The target is a cupin domain-containing protein from Hymenobacter, and the sequence shown may represent just one domain of it. Its binding site lies mainly on β-strands that expose aliphatic and aromatic side chains, with a short helical stretch and several acidic residues alongside.

Target sequence: MFLHLIPTTMNNETWLTVGEGVQRQVLTYGPDLMLVKVRFATGGVGVRHQHVHAQITYVESGVFRCTVGEEAVVLRAGETFYAAPLVWHGVECLEAGVLLDSFSPMREDFV

The starting design is a 67-residue minibinder with two helices: DSLASMSRSERTALSFYMELEVQGEQLMRMLRSGRASEESMEQAMENFRRLMPRFLRALEERRREPQ

Predicted starting complex, target first:
Amino acid sequence: MFLHLIPTTMNNETWLTVGEGVQRQVLTYGPDLMLVKVRFATGGVGVRHQHVHAQITYVESGVFRCTVGEEAVVLRAGETFYAAPLVWHGVECLEAGVLLDSFSPMREDFV
Amino acid sequence: DSLASMSRSERTALSFYMELEVQGEQLMRMLRSGRASEESMEQAMENFRRLMPRFLRALEERRREPQ
């Protein structure tokens, strides 16, 4: 399983539109970790939601207002937030950029 | 056999992904437990953050290689 995931998913250069000014690209995955890029235009919104997967979001570039549960914070390149299972979270892009979302377990609905 | 056919950049990306998988699982277990010290959590997050740009760079280099 693992030996064949990197070539297949790492060759996936397709960006899927998942909201206005928001595109997603699955970089690679296995059962225990999925890595996803999400590209935002300024003003793009990652609609507040929850899921069973633990998530760590890393800011590759740009500036984002992030809500995690009841907390809100502005994050910039190199900074992260963590959403525990079933914690409501969302983002608003303040300056165009890219997030890297890590999920465990993998988001099966994305493949 | 598929490992033997991988390019250098593909092997590099796989190596970082395997390390991210191990580190990611460990970090998420620590966060869910609520029992790790703040120092241990911060170190684990820092290790994870350091791997991200290296992995992304390896992926970009692989995409630029001739087929």

All structures here are predictions, and every change in binding is a computational model's assessment of them, not a measurement.

The hydrophobic part of the site includes target L33, L35, I56, Y58, Y82 and L100, while target E13, D32 and E60 supply negative charge. Each trial makes one or more substitutions in the parent, the best design up to that point.

Trial 1 makes M52F+R62V in helix 2, and predicted affinity is essentially unchanged. In the parent, binder M52 rests against target Y58 and L100, and binder R62 grazes target P7, M10 and N11. The variant docks differently, with neither new side chain in lasting contact. The contacts do not explain why it fares equally well, and the starting design remains the parent.

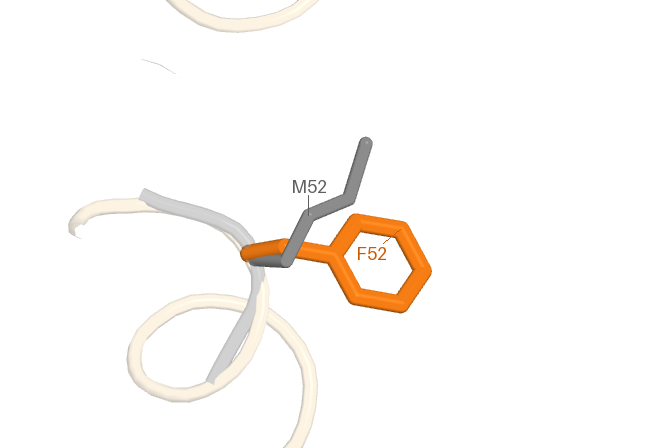
M52F is shown with the old binder laid onto the new pose, the old side chain gray and the new one orange; target residues, blue in close-ups, are too distant to be drawn here. These views use one predicted model apiece and draw its polar contacts as dashes; the text counts only contacts that most of the models share.

With M28I in trial 2, predicted affinity falls. Binder M28 extends from helix 1 to target A54, I56, S102, F103 and S104, whereas the isoleucine variant cannot be placed reliably on the target. Both residues are hydrophobic, so shape is the likelier cause: isoleucine branches next to the backbone and may crowd a space that flexible methionine can adapt to. The substitution is dropped.

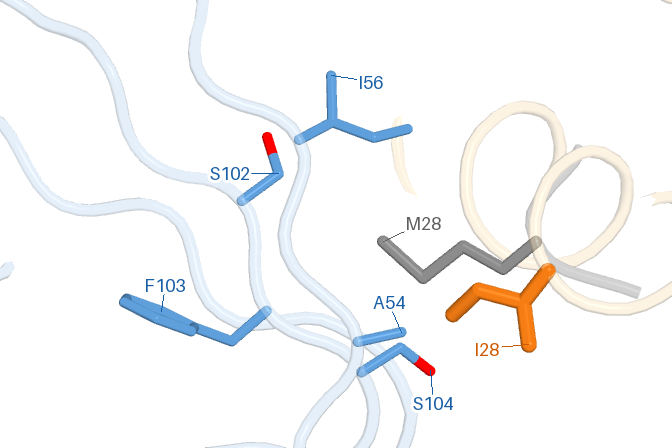
M28I is laid onto the parent's pose, beside target A54, I56, S102, F103 and S104.

Trial 3 combines L14G+L56Y, and predicted affinity falls sharply. Binder L14 in helix 1 had touched target F2, and binder L56 in helix 2 had lain against target E60 and L100. The variant has no well-defined binding mode and is set aside. Glycine removes a side chain and tends to destabilize helices, while tyrosine needs more room than leucine. Either could be responsible.

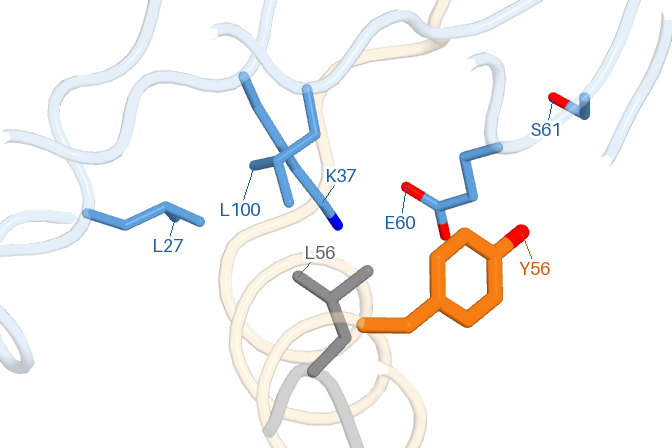
L56Y is laid onto the parent's pose, with target L27, K37, E60, S61 and L100.

R57A, in trial 4, leaves predicted affinity about level. Neither arginine nor alanine at this helix 2 position engages the target consistently, which probably explains why losing a long, charged side chain matters so little. Nearby, binder P53 comes to rest against target Y58 without evident benefit. The parent is retained.

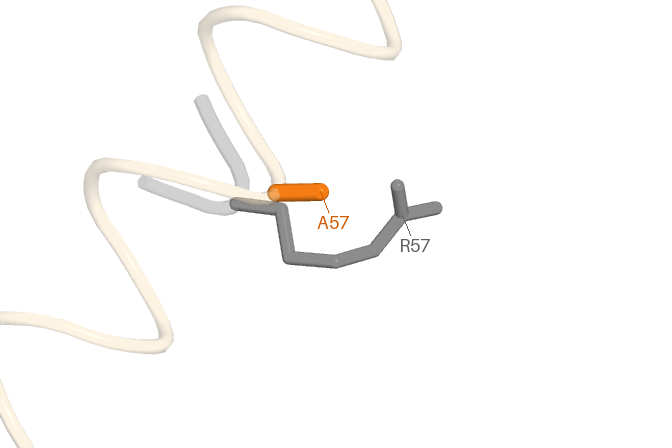
R57A is shown with no target residue near enough to draw.

Trial 5 introduces Y17R+L20K in helix 1, producing a large fall in predicted affinity. In the parent, binder Y17 lies against target I6 and T28 and hydrogen-bonds to the backbone of target G30 and L33. Binder L20 brushes target L33 and L35. With both replaced, the binder's placement becomes uncertain. Flexible cations are probably poor substitutes on this rather nonpolar patch, although their separate effects are unknown. Neither is kept.

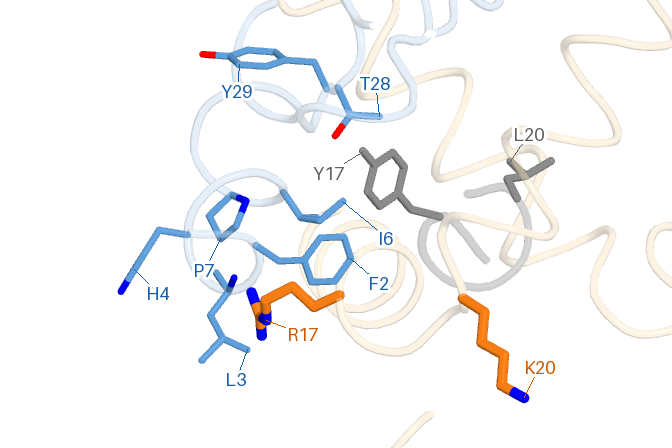
Y17R+L20K is laid onto the parent's pose, among target residues including F2, I6, T28 and Y29.

In trial 6, E25N+L27F+R32D, predicted affinity falls steeply. These helix 1 positions originally meet target D32, I56 and P85, respectively, and the variant finds no dependable pose. Asparagine removes a negative charge near target D32, but aspartate at binder position 32 adds another along the same helix, and phenylalanine may be too bulky beside target I56. The loss cannot be assigned to one substitution, and all are discarded.

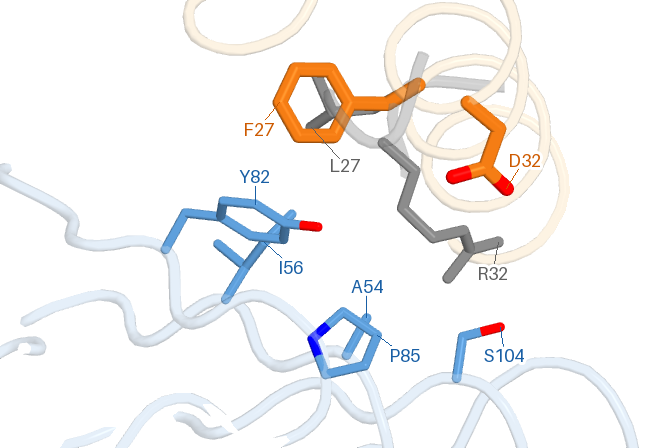
R32D and L27F are laid onto the parent's pose, with target A54, I56, Y82, P85 and S104.

Trial 7 tests E25D alone, and predicted affinity falls. Binder E25 already sits against target D32, an unfavorable pairing of like charges. Aspartate keeps the charge on a shorter side chain with less freedom to turn away, and it is also a poorer helix former. Both features may contribute to the variant's uncertain docking. The parent keeps E25.

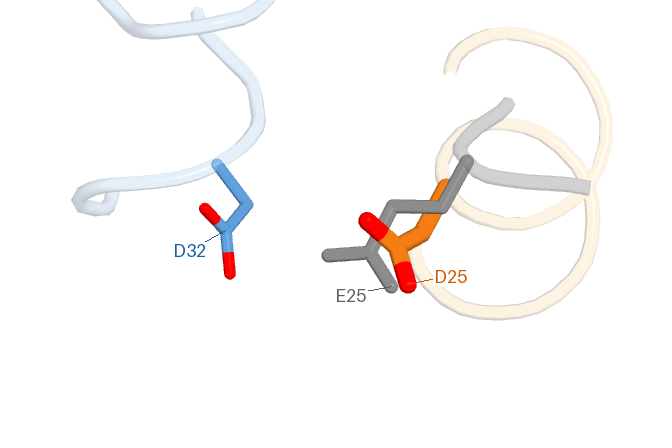
E25D is shown beside target D32.

After R63H in trial 8, predicted affinity holds roughly steady. Binder R63, late in helix 2, forms a salt bridge with target E13 but also lies near the positive target K37. Histidine makes no persistent contact, so an attraction and a repulsion may be lost together. Elsewhere, binder L14 and P53 gain contacts with target L5 and Y58, while binder L27 and R32 lose theirs with target I56 and P85. The substitution is not carried forward.

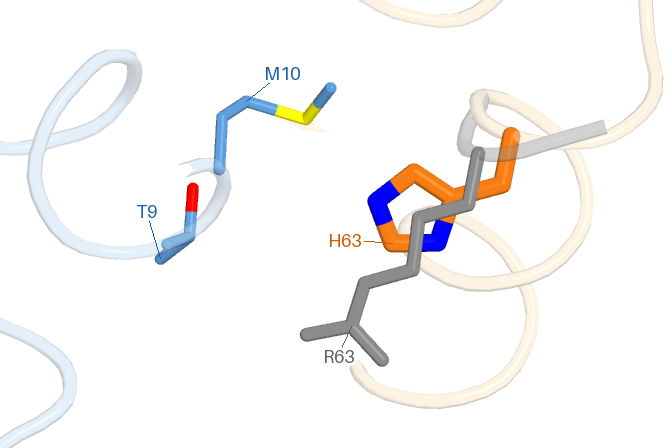
R63H is shown near target T9 and M10, with the old binder laid onto the new pose.

Trial 9 makes M41V in helix 2, and predicted affinity rises sharply. The methionine had no stable contact, whereas valine sits against the ring of target Y82. Binder R32 also leaves target P85, forms a salt bridge with target D32 and touches target S104 and P105. Binder Y17 and L27 lose contact with target T28 and I56, respectively. The compact valine probably lets this end of the binder seat better, so the benefit may extend beyond its own contact. This variant becomes the parent.

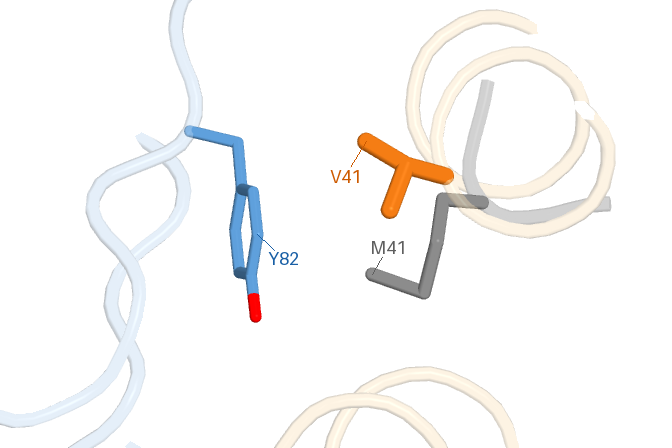
M41V is shown beside target Y82, with the old binder laid onto the new pose.

For L31F+F48Y+F55Y, trial 10, the result is a large fall in predicted affinity. In the parent, binder L31 in helix 1 meets target I56 and Y82, with a backbone hydrogen bond to the latter. On helix 2, binder F48 covers target I56 and S102, and binder F55 meets target L35. The variant adopts another pose in which none of these positions stays engaged. Added bulk or the cost of burying hydroxyl groups may spoil the hydrophobic fit, and the parent stands.

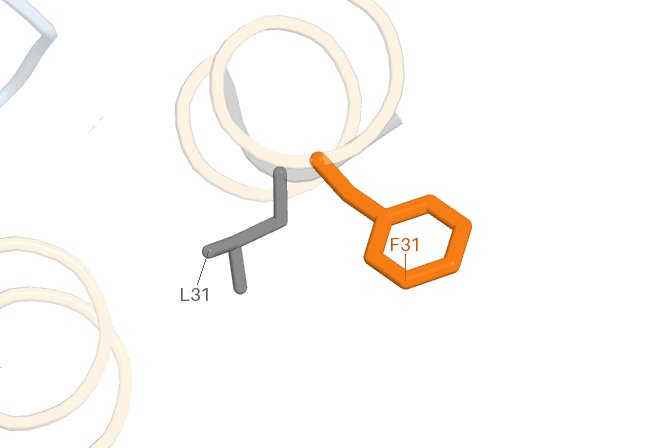
L31F is shown with the old binder laid onto the new pose and no target residue within drawing range.

Trial 11 pairs L14Y+L56K, and predicted affinity falls. Binder L14 touches target I6 in this parent, and binder L56 touches target E60 and L100. Lysine might seem a natural partner for that glutamate, but the binder docks differently and neither new residue holds a contact. As in trial 3, at least one of the leucines appears to matter, and both are retained.

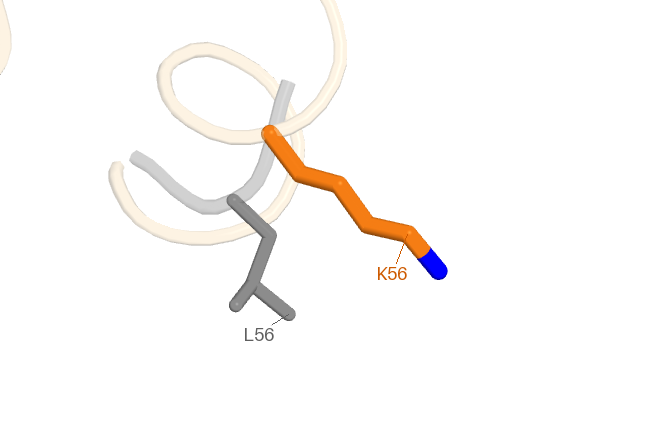
L56K is shown with the old binder laid onto the new pose, without any target residue close enough to draw.

R63W in trial 12 makes predicted affinity fall steeply. Here binder R63 has a salt bridge to target E13 and a hydrogen bond to target Q25. Tryptophan keeps neither, and the pose changes. Since histidine was tolerated earlier, loss of charge alone is an incomplete explanation. The large indole may not fit, or arginine may matter more in this parent. Arginine stays.

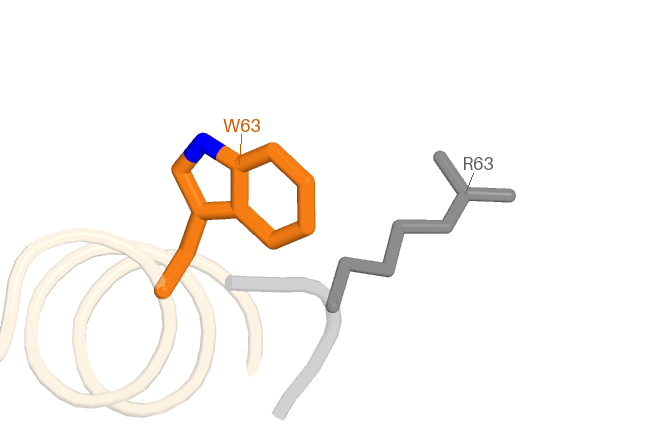
R63W is shown with the old binder laid onto the new pose and no target residue near enough to appear.

Trial 13 makes E25A, and predicted affinity rises. The glutamate had lain against target D32 and L33, and alanine still touches target D32. Binder L20 now settles against target L33 and L35, and binder M52 also reaches target L35. Together with the E25D result, this suggests that a small, neutral, helix-favoring residue suits the acidic loop better than another acid does. A25 passes into the new parent.

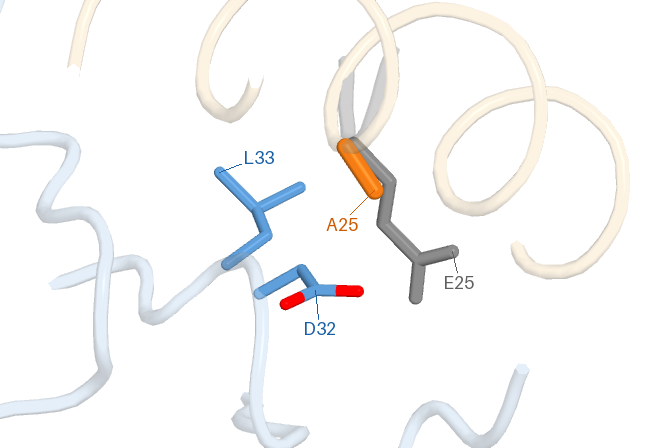
E25A is shown with target D32 and L33.

With A25E+L27I in trial 14, predicted affinity falls sharply. The binder moves to a different pose, where position 25 meets target V47 instead of target D32. Binder position 27 has no lasting contact before or after. Restoring the acid probably accounts for part of the loss, but the fall exceeds the preceding gain, so isoleucine may contribute in this combination. The pair is rejected.

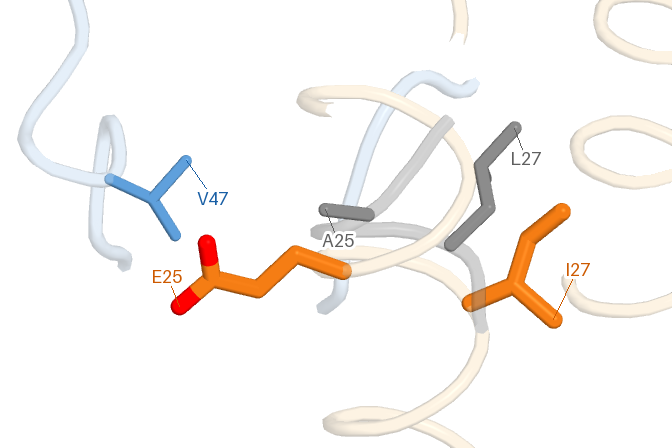
A25E+L27I is shown with target V47, the old binder laid onto the new pose.

Trial 15 combines L27I+R62V+P66K, giving a rise in predicted affinity. None of the old side chains had a consistent contact. In a shifted pose, binder I27 meets target I56, while binder K66 lies against target N11 and binder V62 just reaches it. Binder A13 gains target M10, and binder Y17 gains target T28 and L35. Meanwhile, binder L20 leaves target L33 and L35, and binder R29 leaves target D32. New hydrophobic contact may help, as may removing a proline from the end of helix 2, but no substitution is isolated. All three are carried forward.

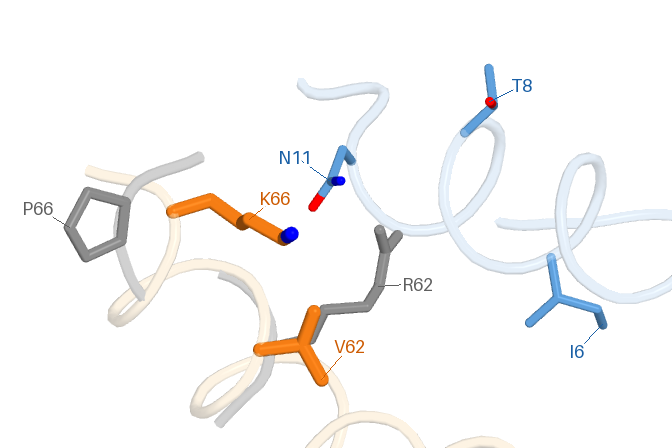
R62V and P66K are shown near target I6, T8 and N11.

In trial 16, D1P+M28A, predicted affinity rises. Binder D1 only grazed target M1, and proline at this terminus makes no regular contact. Binder M28 had touched target A54, Q55, I56, S102, F103 and S104, whereas alanine merely skims target A54 and S104. Binder F55 gains target T28, binder L31 loses target A54, and binder R32 loses a hydrogen bond to target S104. These contacts do not readily explain the gain. Unlike isoleucine, alanine may favor the helix without crowding the strands, although D1P could also contribute. Both are kept.

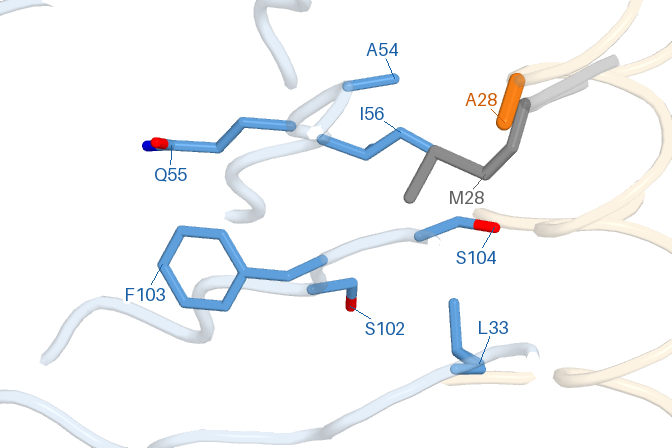
M28A is shown with target L33, A54, Q55, I56, S102, F103 and S104.

The best design of the series carries D1P+E25A+L27I+M28A+M41V+R62V+P66K. Its interface is modelled with confidence, and its predicted affinity is far above that of the starting design.

Final sequence: PSLASMSRSERTALSFYMELEVQGAQIARMLRSGRASEESVEQAMENFRRLMPRFLRALEEVRREKQ

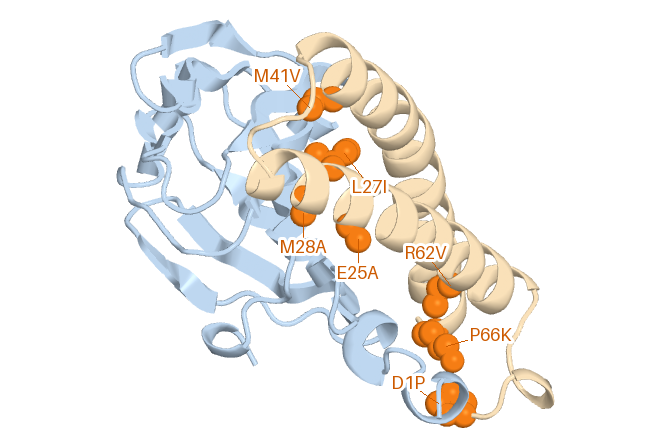
The final complex is shown with the target pale blue, the binder pale orange and the side chains that differ from the start as orange spheres.

Against this target, the predictions favor a closely fitted hydrophobic face. Binder I27, L31, V41, M45 and F48 cover the patch around target I56 and Y82, with compact valine at position 41 giving the clearest single gain. Binder M52, F55, L56 and L59 continue that face across target Y58, L100, L35 and M10. Polar contacts complete the interface: binder Y17 hydrogen-bonds to the backbone of target G30 and L33, binder R32 to the backbone of target S104, binder R49 to target T80, and binder R63 to target Q25 and the backbone of target M10 and N12.

The predictions also favor a small, neutral residue at binder position 25, beside target D32, and accommodate alanine at binder position 28. They disfavor an acid at 25, isoleucine at 28 and tryptophan at 63. On the less direct evidence of combined substitutions, they also argue against placing positive charges at binder positions 17 and 20, replacing the leucines at 14 and 56, or adding bulk and hydroxyl groups to the hydrophobic face at 31, 48 and 55.